# Side-chain edits in a minibinder against a putative pterin-4-alpha-carbinolamine dehydratase

Target, a putative pterin-4-alpha-carbinolamine dehydratase: MIQKLTSEQRATQLAGLHGWQAVADRDAIQRQFKFADFNEAFGFMTRVAIKAQEMDHHPEWFNVYNKVEITLSTHDAGGLTERDIKLATFIDSITA

Starting binder, 63 residues in two helices: SEYEMALRRAREMRRFVEQQEEQALRFIRDRGASEADEASFRRNMARLYEVLRRAEERVRALQ

Co-folded model of the target and the binder:
Amino acid sequence: MIQKLTSEQRATQLAGLHGWQAVADRDAIQRQFKFADFNEAFGFMTRVAIKAQEMDHHPEWFNVYNKVEITLSTHDAGGLTERDIKLATFIDSITA
Amino acid sequence: SEYEMALRRAREMRRFVEQQEEQALRFIRDRGASEADEASFRRNMARLYEVLRRAEERVRALQ
Repeated sequence: MIQKLTSEQRATQLAGLHGWQAVADRDAIQRQFKFADFNEAFGFMTRVAIKAQEMDHHPEWFNVYNKVEITLSTHDAGGLTERDIKLATFIDSITA
Repeated sequence: SEYEMALRRAREMRRFVEQQEEQALRFIRDRGASEADEASFRRNMARLYEVLRRAEERVRALQ
């Protein structure tokens, strides 16, 4: 069973991420993305969806045209877990 | 529960896939699209529907 990050683990793991910000009053992280056009945003979201299915761990997200907002948290754990960090790291690797 | 979580995820994925399809079709209609853009749309939609199919299979496996 995956466990919520301790406060020390959270601080360490988030220090290694760039572009992700803590969500106020929630144990979650969020990042906003802007792409050149809708097709690039759509392709990005498709790649994230495939990875999320592989991990059995899904983001909360919002999209309008070329803009995507992704929020990560582990519902079953009530906060951030290593799964969120792994998915955040993957998302960073496929964005410019 | 594992079943209830899988069901919620499948419903959310279906909403997402349908919203993306609607938005993409509207974008293509309103802005015009090259043959390459249409091919990209078809390829991405096929991938998303496969993700949805697997999510729905997960739900059935847990019933």

The target site combined helical residues, both nonpolar (F38, F42, M45, A49, I50) and polar (N39, T46, Q53), with W61 and N63 on strands and D56, H58 and Y65 in loops. All structures and outcomes below were computed, and none was confirmed by experiment.

Each variant was made from, and compared with, the best binder so far, called the template. The first template was the starting design, which could not be reliably placed on the target.

## F16E

F16E, in binder helix 1, was predicted to bind worse. A carboxylate replaced an aromatic ring, possibly costing nonpolar surface, but neither design docked clearly enough to tell.

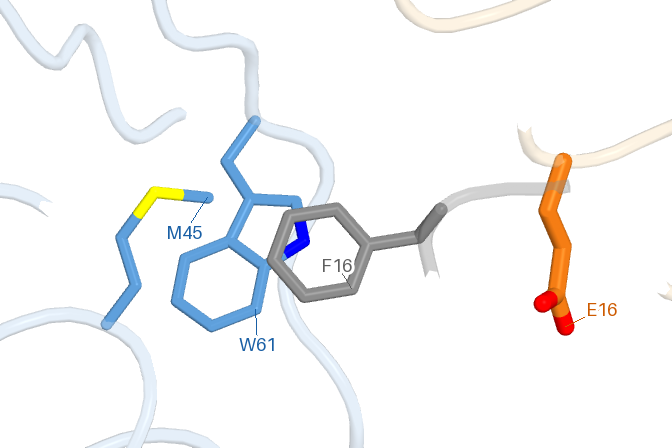
F16E, with the old side chain gray, the new one orange, and target M45 and W61 blue. Here and below, any dashes link polar atoms that lie close in one sampled model; the text counts only contacts that most of the models share.

## R9Q/Q23D/M45S

Predicted binding fell with R9Q/Q23D/M45S. Helix 1 became more negative and helix 2 lost a hydrophobic side chain; no dependable contacts distinguished these effects.

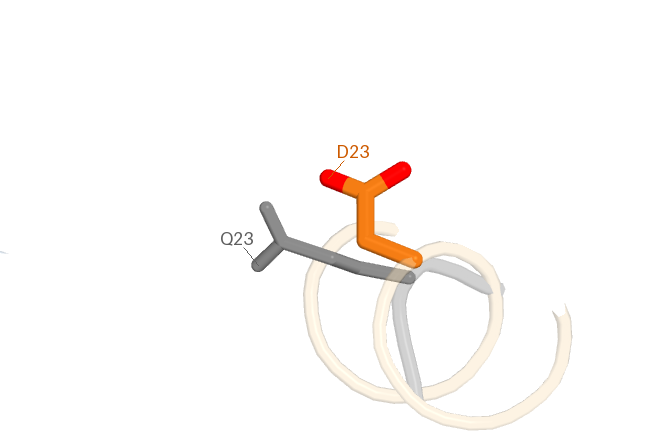
Q23D, with no target residue near enough to draw.

## M5H/F16S/N44H

M5H/F16S/N44H was also predicted to bind worse. Two nonpolar helix 1 residues became polar and a helix 2 amide became an imidazole. Placement stayed uncertain, leaving the cause open.

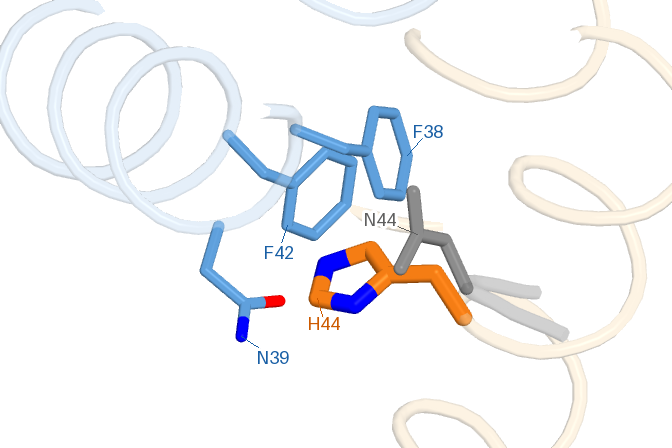
N44H with target F38, N39 and F42.

## M45Y

M45Y left predicted binding about the same. A ring in place of this flexible helix 2 side chain did not settle the binder's position, and the edit was not kept.

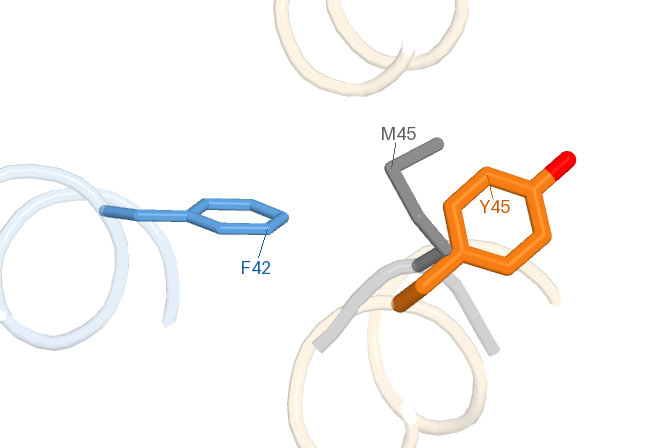
M45Y with target F42.

## Q23Y

The Q23Y variant was predicted to bind worse. Tyrosine added bulk to helix 1, although no reliable contacts showed whether crowding was responsible.

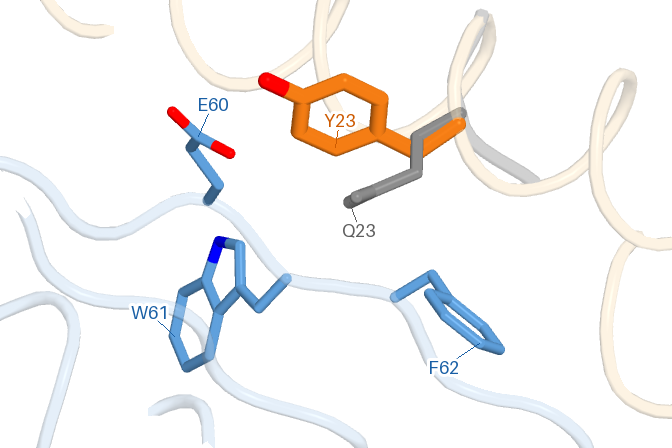
Q23Y with target E60, W61 and F62.

## F16S

F16S weakened predicted binding. Serine offers little nonpolar surface and favors helices less than phenylalanine, but the docking was too uncertain to support an explanation.

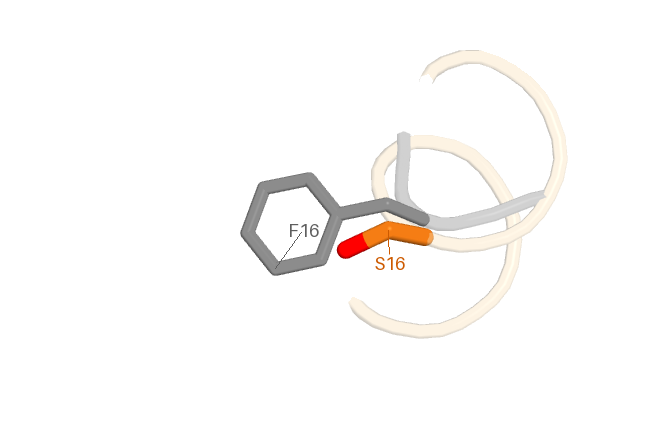
F16S, with no target residue within drawing range.

## F16W

With F16W, predicted binding was essentially unchanged. The larger aromatic ring brought no defined binding mode, and the template retained phenylalanine.

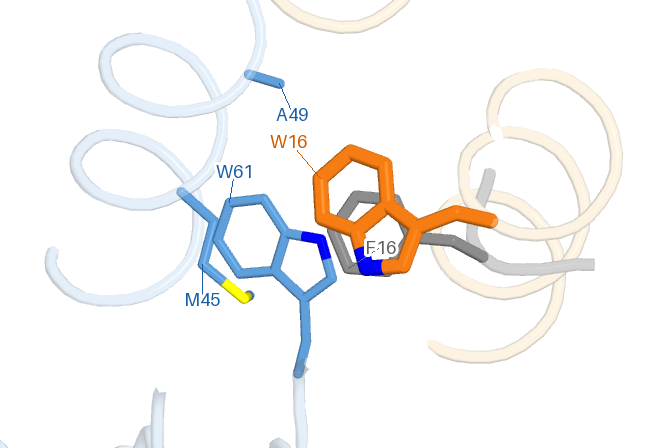
F16W with target M45, A49 and W61.

## R47Y

R47Y was predicted to bind worse. Helix 2 traded a flexible cation for a rigid ring, again without trustworthy contacts to explain the result.

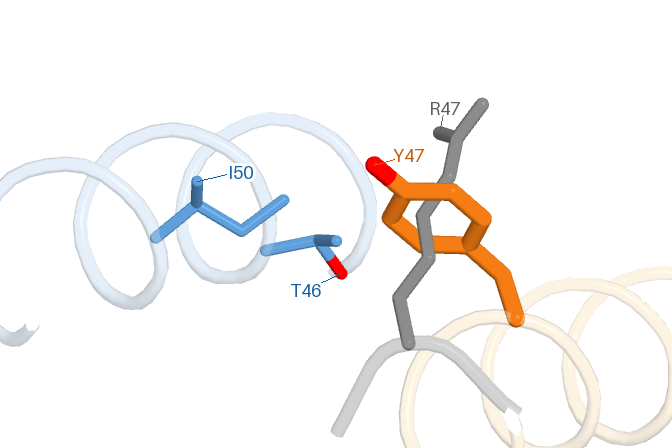
R47Y with target T46 and I50.

## R8Q/L48E/R54N

Worse binding was predicted for R8Q/L48E/R54N. The edits removed two positive charges and made a nonpolar helix 2 position acidic. Their effects could not be separated, and the starting design remained the template.

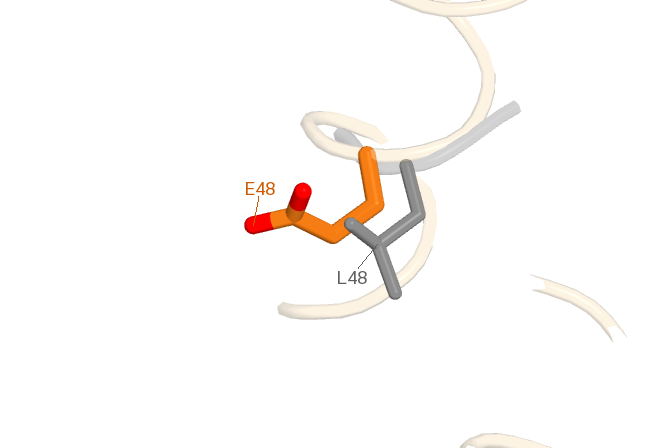
L48E, with no target residue close enough to show.

## Q23A

Q23A was predicted to bind far better and became the template. The binder now adopted a well-defined position, with A23 in helix 1 just grazing target F38. So slight a contact suggested that the benefit came from removing the longer polar side chain, letting the helix approach the aromatic surface. Alanine's preference for helices may also have helped, and both readings fit the earlier loss with tyrosine.

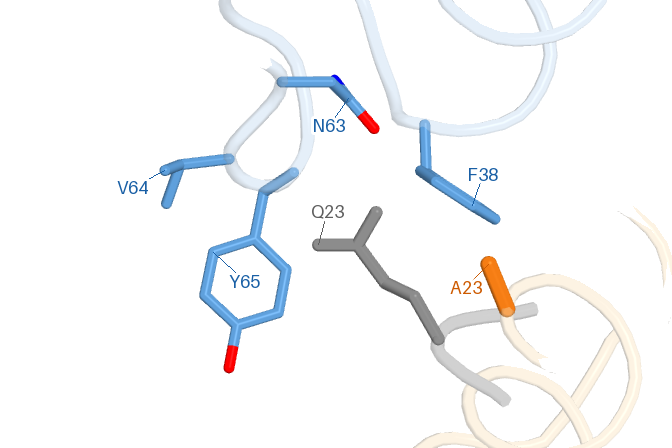
Q23A with target F38, N63, V64 and Y65.

## A55R

A55R was predicted to bind far worse than the new template. Binder A55, in helix 2, had only brushed target Q53, and with arginine the defined binding mode disappeared. A long, charged side chain may not have fitted at this edge of the interface.

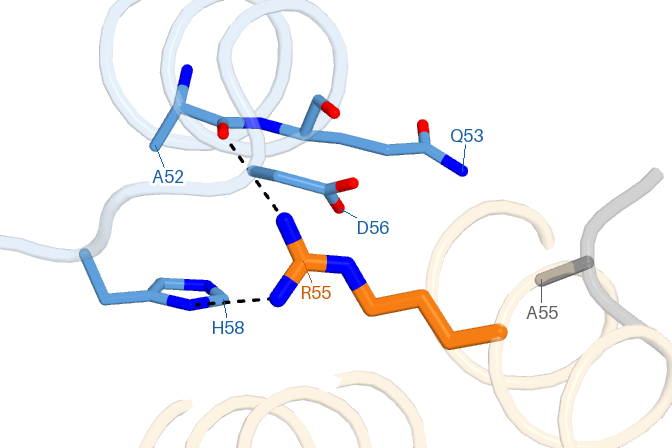
A55R with target A52, Q53, D56 and H58.

## R8E/V51A/A55I

Predicted binding dropped sharply with R8E/V51A/A55I. In the template, R8 formed a salt bridge with target D56, V51 rested against target I50 and Q53, and A55 lay at the margin. The variant had no reliable placement. Charge repulsion at 8, lost packing at 51 and crowding at 55 were all plausible, but none was isolated.

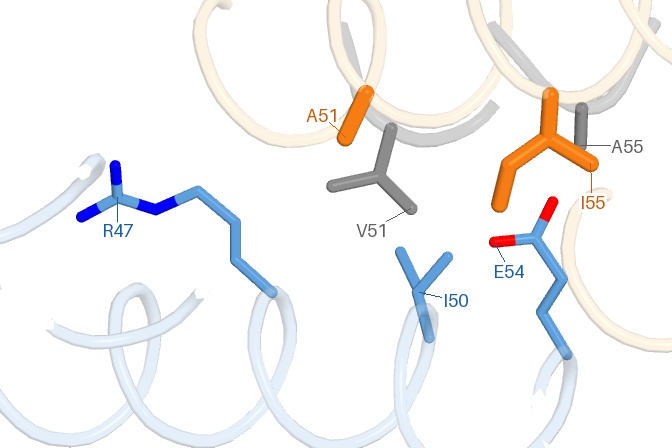
V51A/A55I with target R47, I50 and E54.

## F16Y

F16Y was predicted to bind far worse. Binder F16 had lain against target A49 and W61, and adding a hydroxyl left the docking uncertain. A polar group at the ring's tip may have been buried without a hydrogen-bond partner.

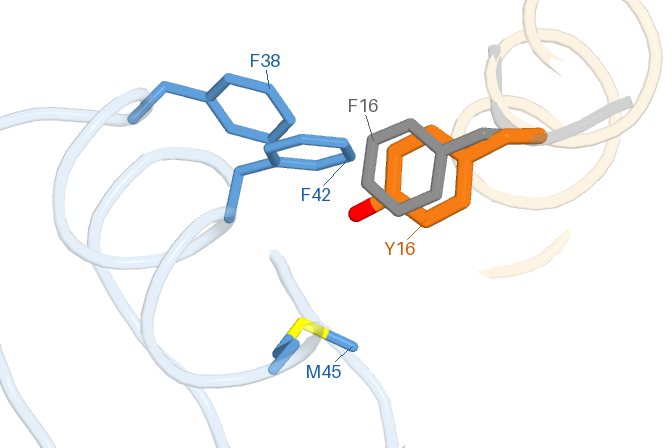
F16Y with target F38, F42 and M45, the old binder overlaid on the new pose.

## Q20L/A23T/R47A

Far worse binding was predicted for Q20L/A23T/R47A. Binder Q20 had contacted target F42, A23 had grazed target F38, and R47 had leaned on target I50; afterward, no clear arrangement remained. Branched threonine might have crowded position 23, or shortening residue 47 might have cost packing, but this variant could not apportion the loss among its edits.

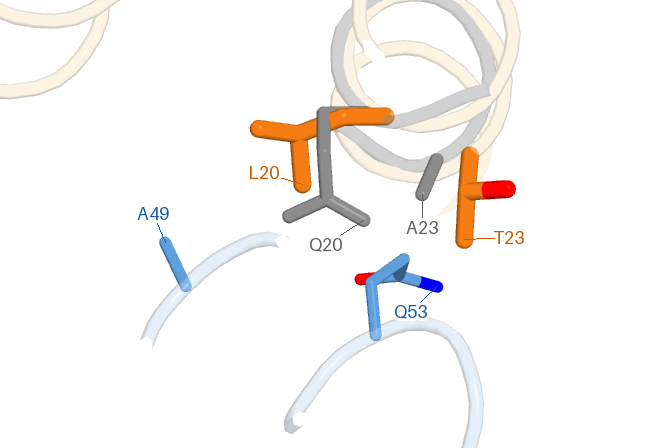
Q20L/A23T with target A49 and Q53, the old binder overlaid on the new pose.

## F16Y/Q20R/L48R

F16Y/Q20R/L48R was likewise predicted to bind far worse. The original residues had met target A49 and W61, F42, and T46, respectively, whereas the variant could not be placed with confidence. Burying arginines against this uncharged surface was probably costly, although F16Y alone had already produced a large loss.

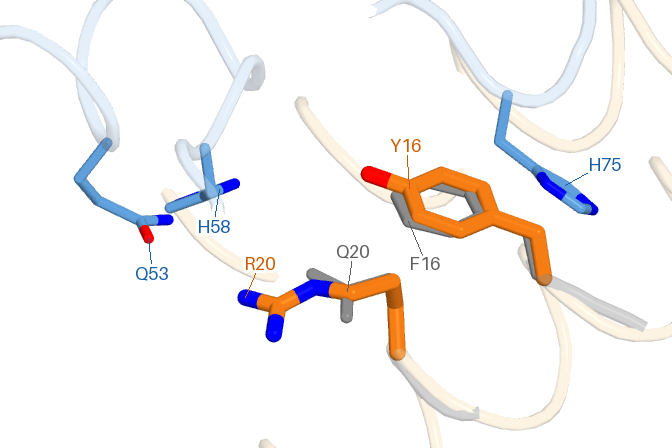
F16Y/Q20R with target Q53, H58 and H75, the old binder overlaid on the new pose.

## F41Y

F41Y made predicted binding much worse. In helix 2, F41 had nestled against target F38, N39 and F42, of which tyrosine kept only F42. A new contact between binder F27 and target Y65 did not compensate. The hydroxyl may have needed more room or solvation than this aromatic patch allowed.

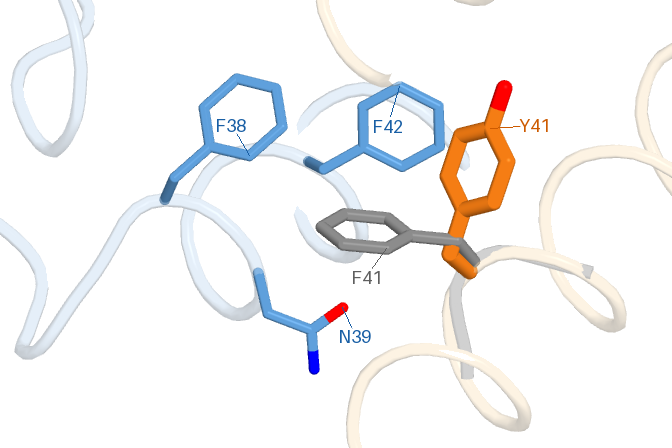
F41Y with target F38, N39 and F42.

## Q20L

Q20L alone was predicted to bind better and joined Q23A in the template. Glutamine had contacted only target F42, whereas leucine also reached target M45 and W61. Further along helix 1, E12 gained contact with target H58, and F16 with target H58 and P59. A hydrocarbon side chain probably suited the aromatic and methionine surface better than an amide. The earlier loss with Q20L/A23T/R47A therefore likely involved A23T, R47A or both.

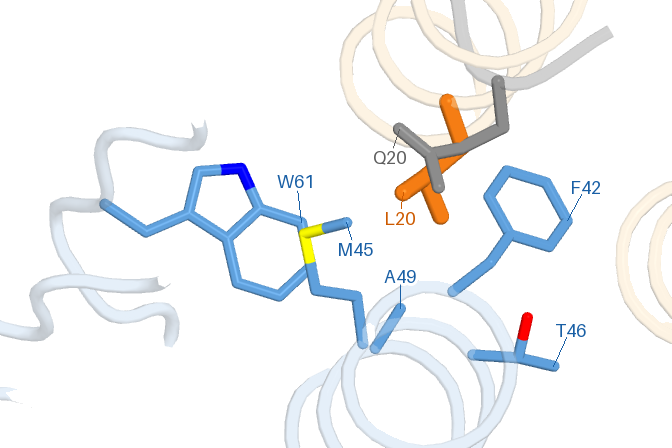
Q20L with target F42, M45, T46, A49 and W61.

## F16T/E38L/F41I

F16T/E38L/F41I was predicted to bind better and was carried forward. Binder T16 kept the contact with target A49 but gave up H58, P59 and W61. Binder I41 held target F38 and F42 but released N39, while binder residue 38 made no lasting target contact before or after.

Hydrogen bonds shifted as well. Binder S40 lost its bond to target N39, and binder R26, D37 and N44 gained bonds to the target's N63 backbone, N39 and T46, respectively. Smaller side chains at 16 and 41 may have let the helices settle into these polar contacts, but no single edit could be credited.

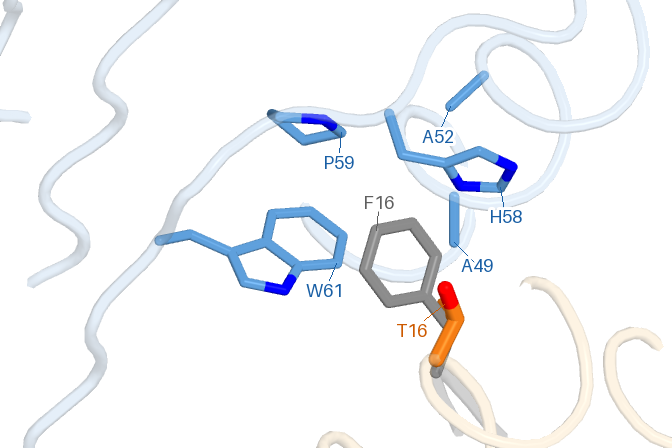
F16T with target A49, A52, H58, P59 and W61.

## The combined design: F16T/Q20L/Q23A/E38L/F41I

This design was the best overall and was predicted to bind far better than the start, with a confidently modelled interface.

Final sequence: SEYEMALRRAREMRRTVEQLEEAALRFIRDRGASEADLASIRRNMARLYEVLRRAEERVRALQ

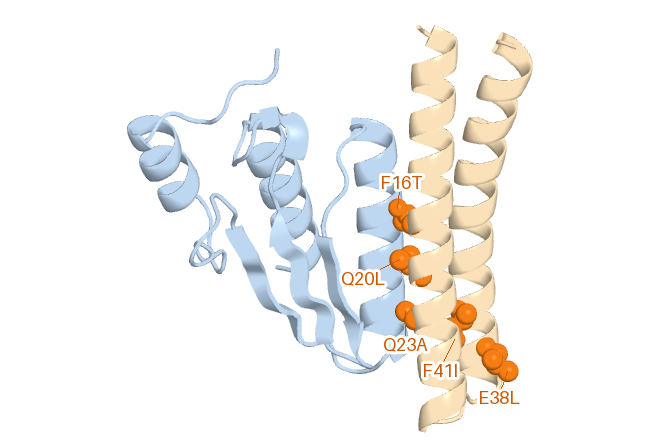
The final complex, with the target pale blue, the binder pale orange, and side chains differing from the start as orange spheres.

The predictions favored a nonpolar core over target F38, F42, M45 and W61, supplied by binder L20, A24, F27, I41 and M45. The clearest single-edit evidence supported a small alanine at 23 and a hydrophobic leucine at 20. Position 41 accommodated phenylalanine or isoleucine, and position 16 needed no ring in the final combination. Binder R47, L48 and V51 extended the packing along target T46, I50 and Q53.

Polar side chains bordered this core in the model. Binder R8 and R9 formed salt bridges with target D56, Q19 hydrogen-bonded to target W61, and binder R26, D37 and N44 supplied further hydrogen bonds, although none of these residues was tested alone.

The predictions disfavored tyrosine at binder positions 16, 23, 41 and 47, glutamate or serine at 16, and arginine at 55. Less certainly, because the evidence came from combined edits, they also argued against an acid at 8 and charged side chains at 20 or 48.